# Nanobody swaps against a FixH family protein

The target is a FixH family protein from Cypionkella: MNIKHPARSFVLAQALTLAATFGALAAPEDYTFKIIGSELHQGAGAAITVSPTDLRTNAPASDAVIFTTRLDMAPEGMEGMTTPVEAVASGIPGQYQFKADLAMAGDWRFQIAAKVQGEAETVQGELILGVKP

Starting nanobody, numbered sequentially along its chain: DVQLVESGGGLVQPGGSLRLSCAASESIISLYPMAWYRQGPGEQRELVAVIDTRGSTKYADSVKGRFTISRDNAKNMVYLLMSNLRPEDTAVYYCNRILHKPWGQGTQVTVSS

Backbone model:
């Protein structure tokens, strides 16, 4: 996953220059979403915590706004098996928590879209959640 | 609120078959995954079968190969065809959207010699 980190600056260094820092805008591929916490079990009100992480710095994006979520069982061949996803406060910068009813064990697909401060384009990610009985 | 009415239960011998029906009061249920649940004596309600909005299905291991869930969106109906019934299938069966409240009255299935 770390191989999709293209150099966006014009480099090098030389200078110094560079660093310029054109304040290069973060691109969507500079981010990944990570699952935080314990394993998930079948049942109502499961807590799902994700952290959008900037691959250039390995730091969580504490300034993200997650505005679209979808949770379904497409990995099990049931793309129409969806469940509502409710955002809840995590209390931890860079961590974003959700509640959802996980009606069946198996693999669930969690699709996420976020706005990150300083990023012109939407940051998107897709996670596979293994849900145990 | 959408009303769900289960029917088709009854007393049947082991090895027998029943077809349960779930009638919804409104067509909006075609937009949701639907499920059959059951609750045996002294037990918690458990998920038996699900059918998603595209017609894909999944079953609890205990009924796989014996039960078939289906839906008819034009008639606002969900069905559960139960075959090769066993005494442990004895329960009140409920139809609902996945993990939604409130529940209907259910329909009693009793499998006994």
């Amino acid at each position: 996953m770390n191989i999709k980190h293209p150099a966006r600056s014009f480099v090098l260094a030389q200078a110094l220059t560079l660093a310029a820092t054109f304040g290069a805008l973060a691109a969507p591929e500079d981010y990944t979403f990570k699952i935080i916490g314990s394993e998930l079990h079948q049942g109502a009100g499961a807590a799902i915590t994700v952290s959008p992480t900037d691959l250039r710095t390995n730091a969580p994006a504490s300034d993200a706004v997650i505005f679209t979520t979808r949770l379904d069982m497409a990995p099990e061949g049931m793309e129409g098996m969806t469940t509502p996803v409710e955002a809840v406060a995590s209390g931890i910068p860079g961590q974003y928590q959700f509640k959802a009813d996980l009606a069946m064990a198996g693999d669930w697909r969690f699709q996420i879209a976020a706005k990150v401060q300083g990023e012109a384009e939407t940051v998107q990610g897709e996670l596979i959640l293994g849900v145990k009985p | 609120d959408v009303q769900l009415v289960e029917s088709g239960g009854g007393l049947v011998q082991p090895g027998g078959s029943l077809r349960l029906s779930c009638a919804a009061s409104e067509s909006i249920i075609s937009l949701y995954p639907m499920a059959w649940y059951r609750q045996g004596p002294g037990e918690q309600r458990e998920l038996v079968a699900v059918i998603d909005t595209r017609g894909s299905t999944k079953y609890a291991d205990s009924v796989k190969g014996r039960f078939t869930i289906s839906r008819d969106n034009a008639k606002n109906m969900v069905y559960l065809l139960m075959s090769n019934l066993r005494p442990e299938d004895t329960a009140v069966y409920y139809c609902n959207r996945i993990l939604h409240k409130p529940w209907g009255q259910g329909t009693q299935v009793t499998v006994s010699s």

Every structure and binding effect described here is computed rather than measured.

## Design 1

Q: Would P33Y/T53S make the binder better?

A: Probably not; it looks far worse than the starting baseline. The binder's P33, in CDR1, rests against target M81, while its T53, in CDR2, only grazes target G80. With a bulky ring at 33 and one less methyl group at 53, no reliable complex emerges. Either swap could be responsible.

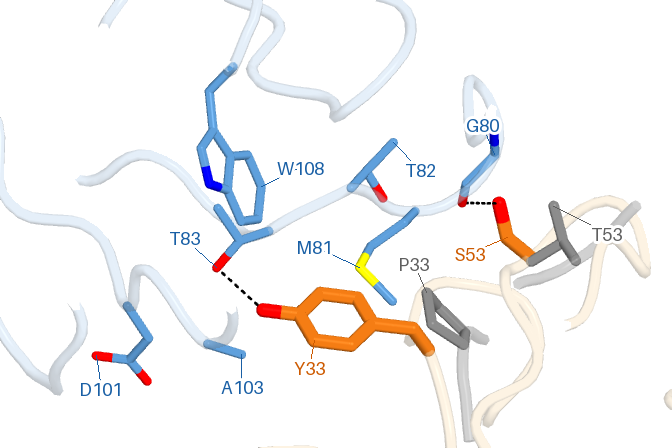
P33Y/T53S is shown with old side chains in gray, new ones in orange and target residues, including G80, M81 and T82, in blue. These views use one predicted model apiece and draw its polar contacts as dashes; a bond that most other predictions lack is treated as absent in the text.

## Design 2

Q: Does D52S/Y59M affect how the binder binds the target?

A: It seems to: predicted binding weakens sharply. The binder's D52, in CDR2, sits against target M78, G80 and M81 and hydrogen-bonds to the G80 backbone, whereas its Y59 makes no lasting contact. The variant cannot be placed with confidence, perhaps because serine is too short to do the aspartate's job.

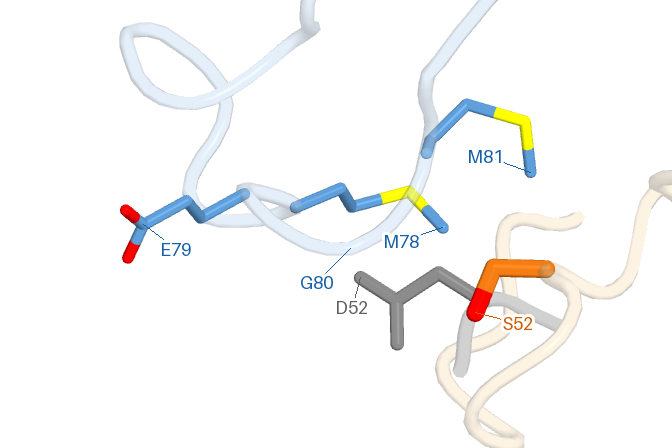
D52S is shown with target M78, E79, G80 and M81.

## Design 3

Q: What is the expected binding outcome of D52A/S56F?

A: Probably greatly diminished binding. Alanine has no side-chain group to bond with the backbone of target G80. The binder's S56, also in CDR2, bonds to the backbone of target G77 and touches M78, so phenylalanine may crowd that loop. How the variant would sit is uncertain.

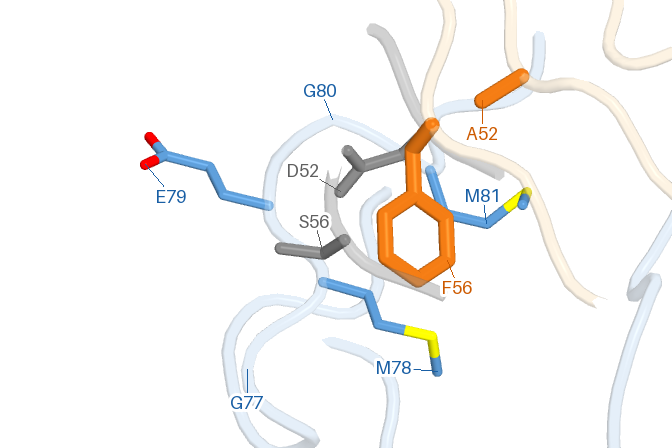
D52A/S56F is shown with target residues G77 through M81.

## Design 4

Q: Would P33Y alone make the binder better?

A: Probably not; the prediction is far worse. Trading the compact proline beside target M81 for tyrosine is enough to leave the binder without a convincing placement. The ring may lack room among the neighbors it has in this baseline.

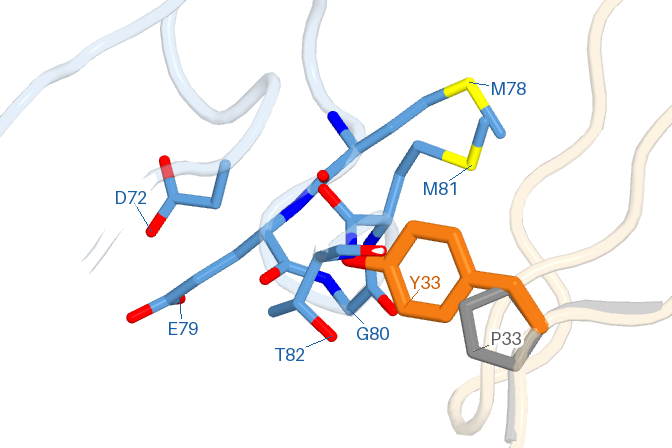
P33Y is laid onto the baseline pose, with target residues including M78, M81 and T82.

## Design 5

Q: Does P33A/K58F change how well the binder binds?

A: It seems to: modelled binding falls steeply, so the start remains the baseline. The binder's K58, in CDR2, forms a salt bridge with target E76 and lies against M78 and M104. Phenylalanine cannot pair with that charge, and alanine at 33 offers target M81 less surface. Either loss could explain why no dependable complex is predicted.

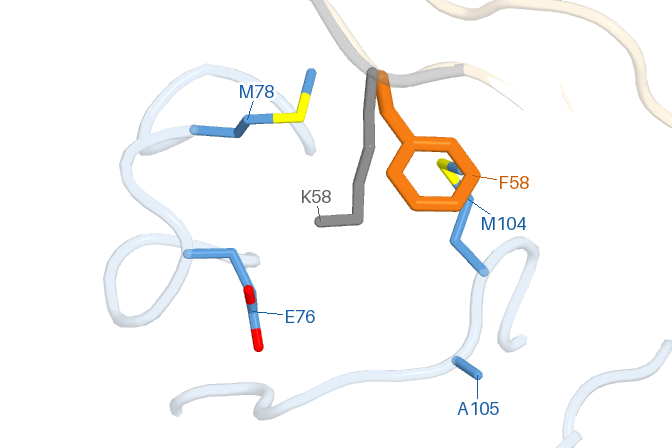
K58F is laid onto the baseline pose, with target E76, M78 and M104.

## Design 6

Q: What is the expected binding outcome of P33Y/I98Q?

A: Probably improved binding, and this design becomes the baseline. The binder's Y33 keeps the contact with target M81 and adds T82 and A103. In CDR3, I98 lay against target M81 and A103, but Q98 only brushes T82, P84 and D101. Elsewhere, binder T53 gains a backbone-to-backbone hydrogen bond with target G80, binder K58 settles against target E76, and binder S56 loses its packing against target M78.

Since P33Y alone fares badly, the tyrosine evidently depends on the swap at 98. Tyrosine and isoleucine may compete for the space over target M81 and A103, which the flexible glutamine vacates.

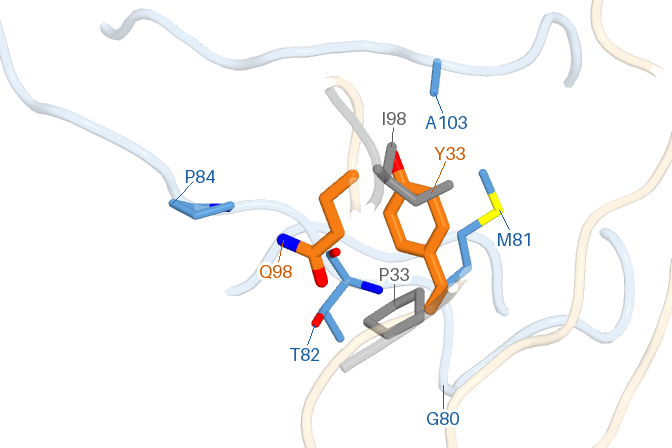
P33Y/I98Q is shown with target M81, T82, P84 and A103.

## Design 7

Q: Would L99M make the binder better?

A: Probably, yes, and the swap joins the baseline. The binder's L99, in CDR3, touches target D101 and A103. Methionine keeps both and also reaches G43 and A44 on another target loop, plausibly because its unbranched chain is longer and more pliable.

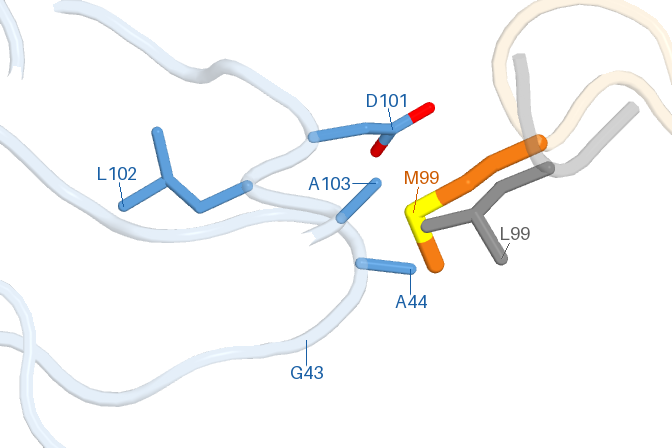
L99M is shown with target G43, A44, D101 and A103.

## Design 8

Q: Does D52N/K58E affect binding to the target?

A: It seems to: predicted binding is much weaker. Asparagine keeps the shape of binder D52 beside target G80 but removes its charge. Glutamate replaces a lysine lying against target E76, M78 and M104, and may repel E76. With no trustworthy structure for the pair, both explanations remain guesses.

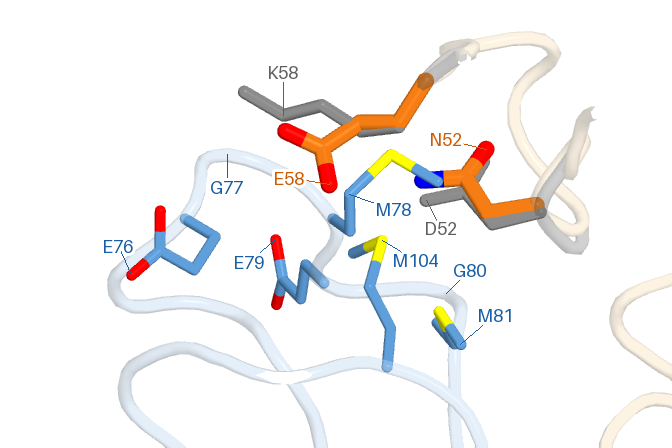
D52N/K58E is laid onto the baseline pose, with target E76, M78, G80 and M104.

## Design 9

Q: What binding outcome is expected from T53S/M99F?

A: Probably much poorer binding. The binder's F99 meets the same target residues as methionine: G43, A44, D101 and A103. Its S53 still hydrogen-bonds to target G80 but loses threonine's packing and backbone-to-backbone bond there, while binder S56 regains target M78. A rigid ring may fit less well, but these modest shifts do not explain so large a drop.

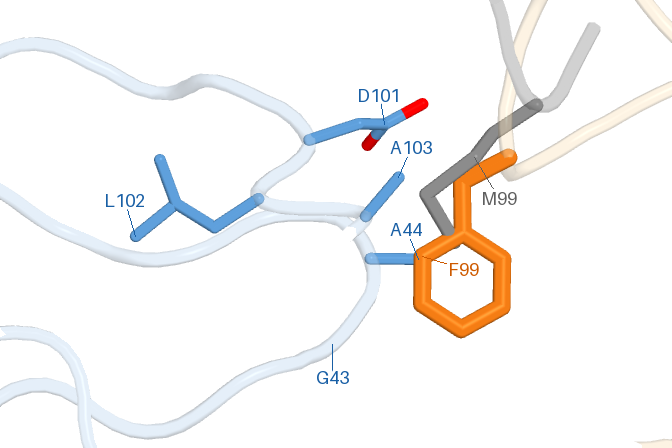
M99F is shown with target G43, A44, D101 and A103.

## Design 10

Q: Would Y33V/R54T make the binder better?

A: Probably not; it looks much worse. Valine at 33 touches target M81 but falls short of T82 and A103. In CDR2, R54's salt bridge with target E79 gives way to a glancing contact between threonine and target G80. Binder D52 and Q98 gain bonds to the target backbone, but binder V50 loses target M78 and binder S56 trades its G77 bond for packing against M78. Losing the ring is a plausible cause, though the swaps are not separated.

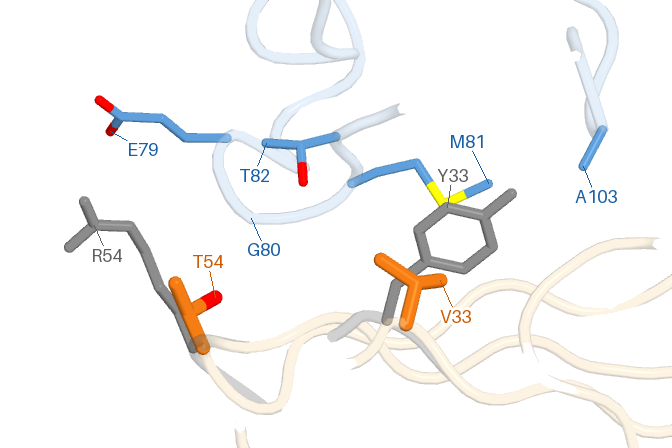
Y33V/R54T is shown with target E79, M81, T82 and A103.

## Design 11

Q: Does Y33A/S56T alter how the binder binds?

A: It seems to: computed binding weakens greatly. Alanine is too small to cover target M81, T82 and A103 as tyrosine does, and threonine adds a branch where binder S56 bonds to target G77. No clear binding arrangement emerges, possibly for want of the ring.

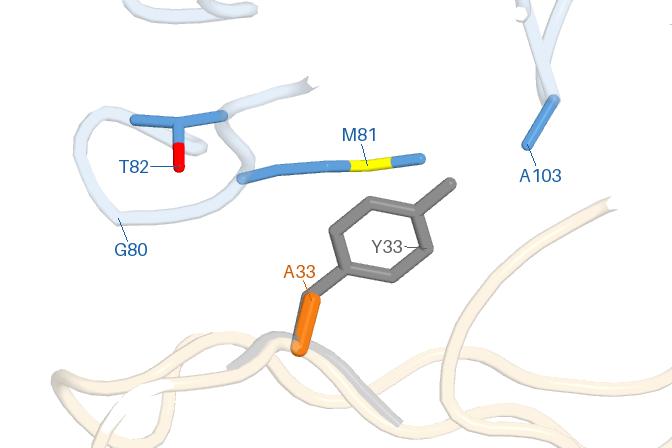
Y33A is laid onto the baseline pose, with target M81, T82 and A103.

## Design 12

Q: What is the expected binding outcome of Y33M/T57A?

A: Probably a large loss of binding. The binder's T57, in CDR2, only skims target M78, so suspicion falls more on position 33. Methionine is sizable but lacks the flat face that tyrosine can offer target M81, T82 and A103. The variant's placement is too uncertain to confirm this.

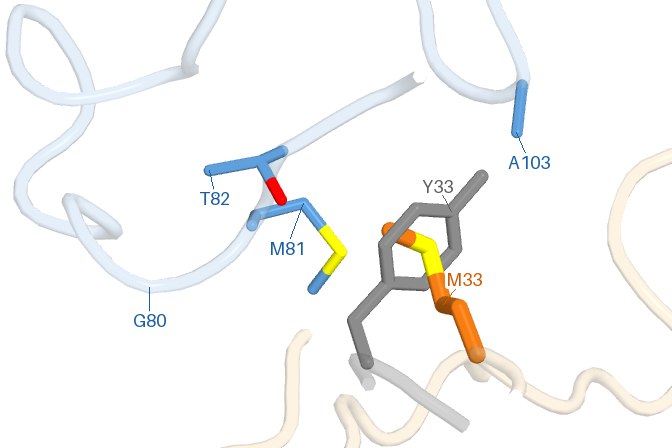
Y33M is shown with target G80, M81, T82 and A103.

## Design 13

Q: Would R54N/H100N make the binder better?

A: Probably, yes, and both swaps enter the baseline. The binder's N54 gives up the salt bridge with target E79 and only lightly meets E79 and G80. Position 100, in CDR3, has no persistent target contact before or after. Binder Q98 gains a hydrogen bond to the backbone of target T82, while binder S56 loses its bond to target G77. The salt bridge appears dispensable, but the contacts do not clearly explain the gain.

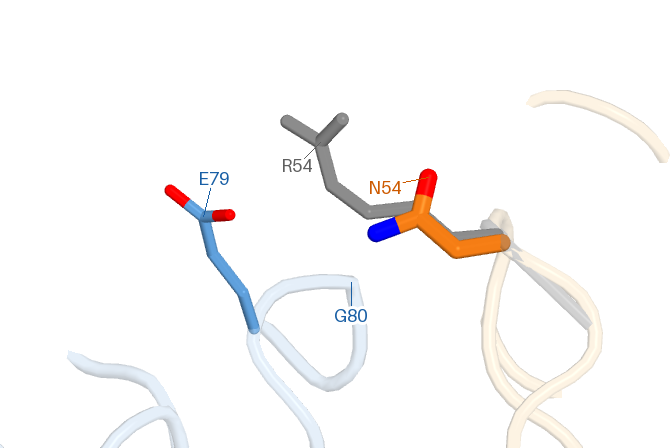
R54N is shown with target E79 and G80.

## Design 14

Q: Does D52E/S56F affect how the binder binds the target?

A: It seems to: predicted binding drops sharply. Glutamate keeps the charge of binder D52 but may overshoot the backbone of target G80. Phenylalanine adds bulk where binder S56 now just brushes target G77 and M78. Either could crowd the loop, and no reliable complex is found.

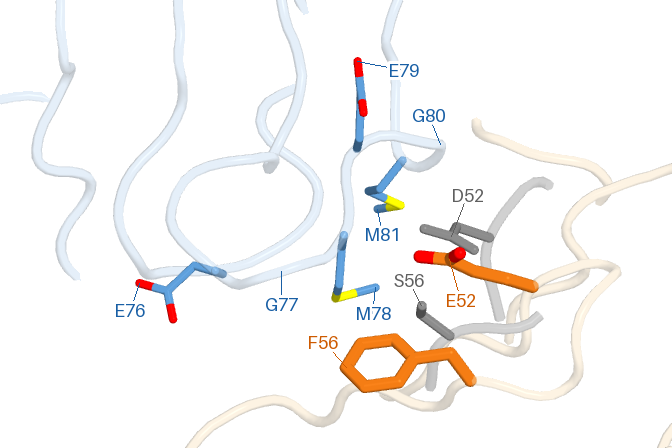
D52E/S56F is shown with target residues E76 through M81.

## Design 15

Q: What binding outcome is expected from T53N/M99L?

A: Probably greatly diminished binding. The binder's N53 touches target G80 without threonine's hydrogen bonds, and its L99 keeps target A103 but loses A44 and D101. Binder Q98 also loses its bond to target T82. Together these losses seem to outweigh a restored salt bridge between binder K58 and target E76.

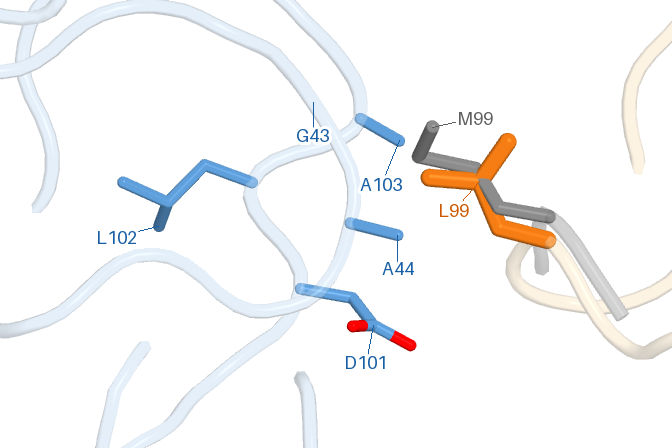
M99L is shown with target A44, D101 and A103.

## Design 16

Q: Would D52G/N54D make the binder better?

A: Probably not; it looks far worse, and the baseline stands. Glycine removes the side chain nestled among target M78, G80 and M81, while aspartate at 54 puts a negative charge near target E79. Lost contact, repulsion or both may be why the binder finds no convincing position.

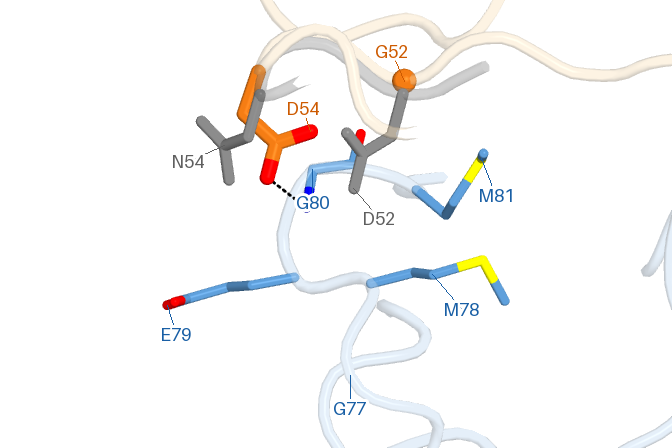
D52G/N54D is shown with target M78, E79, G80 and M81.

## The best design

Design 13 is the best overall, carrying P33Y/R54N/I98Q/L99M/H100N. It is predicted to bind far better than the start, with a confidently modelled interface.

Final sequence: DVQLVESGGGLVQPGGSLRLSCAASESIISLYYMAWYRQGPGEQRELVAVIDTNGSTKYADSVKGRFTISRDNAKNMVYLLMSNLRPEDTAVYYCNRQMNKPWGQGTQVTVSS

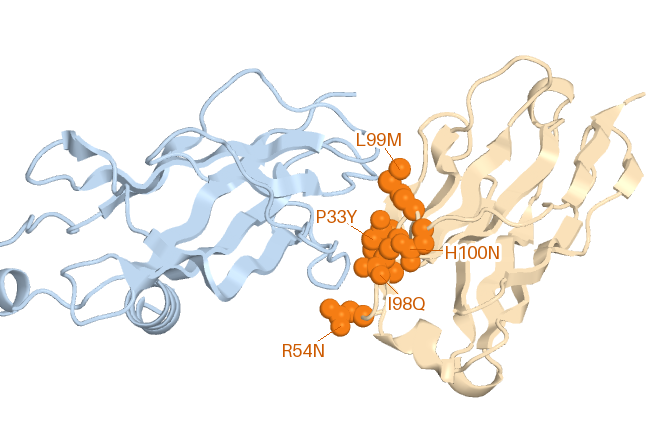
The whole final complex shows the target in pale blue, the binder in pale orange and the side chains that differ from the start as orange spheres.

## What this target wants from a binder

The predictions favor covering the target's nonpolar loop residues M78, M81, A103 and M104 while hydrogen-bonding to its backbone at G80 and T82.

On the binder, they favor tyrosine at 33 paired with glutamine at 98, and a flexible methionine at 99 that spans target A44, D101 and A103. In CDR2, the short polar D52 and T53 hold target G80. Binder V50, K58 and framework L47 cover the target's methionines, although 47 and 50 are never varied. Asparagines at 54 and 100 are favored as a pair, with no need for a salt bridge to target E79.

The predictions disfavor binder Y33 alongside I98. Designs that replace D52, T53 or K58, enlarge S56, or give up Y33 or M99 once in place also fare far worse, though each carries a second swap that may share the blame.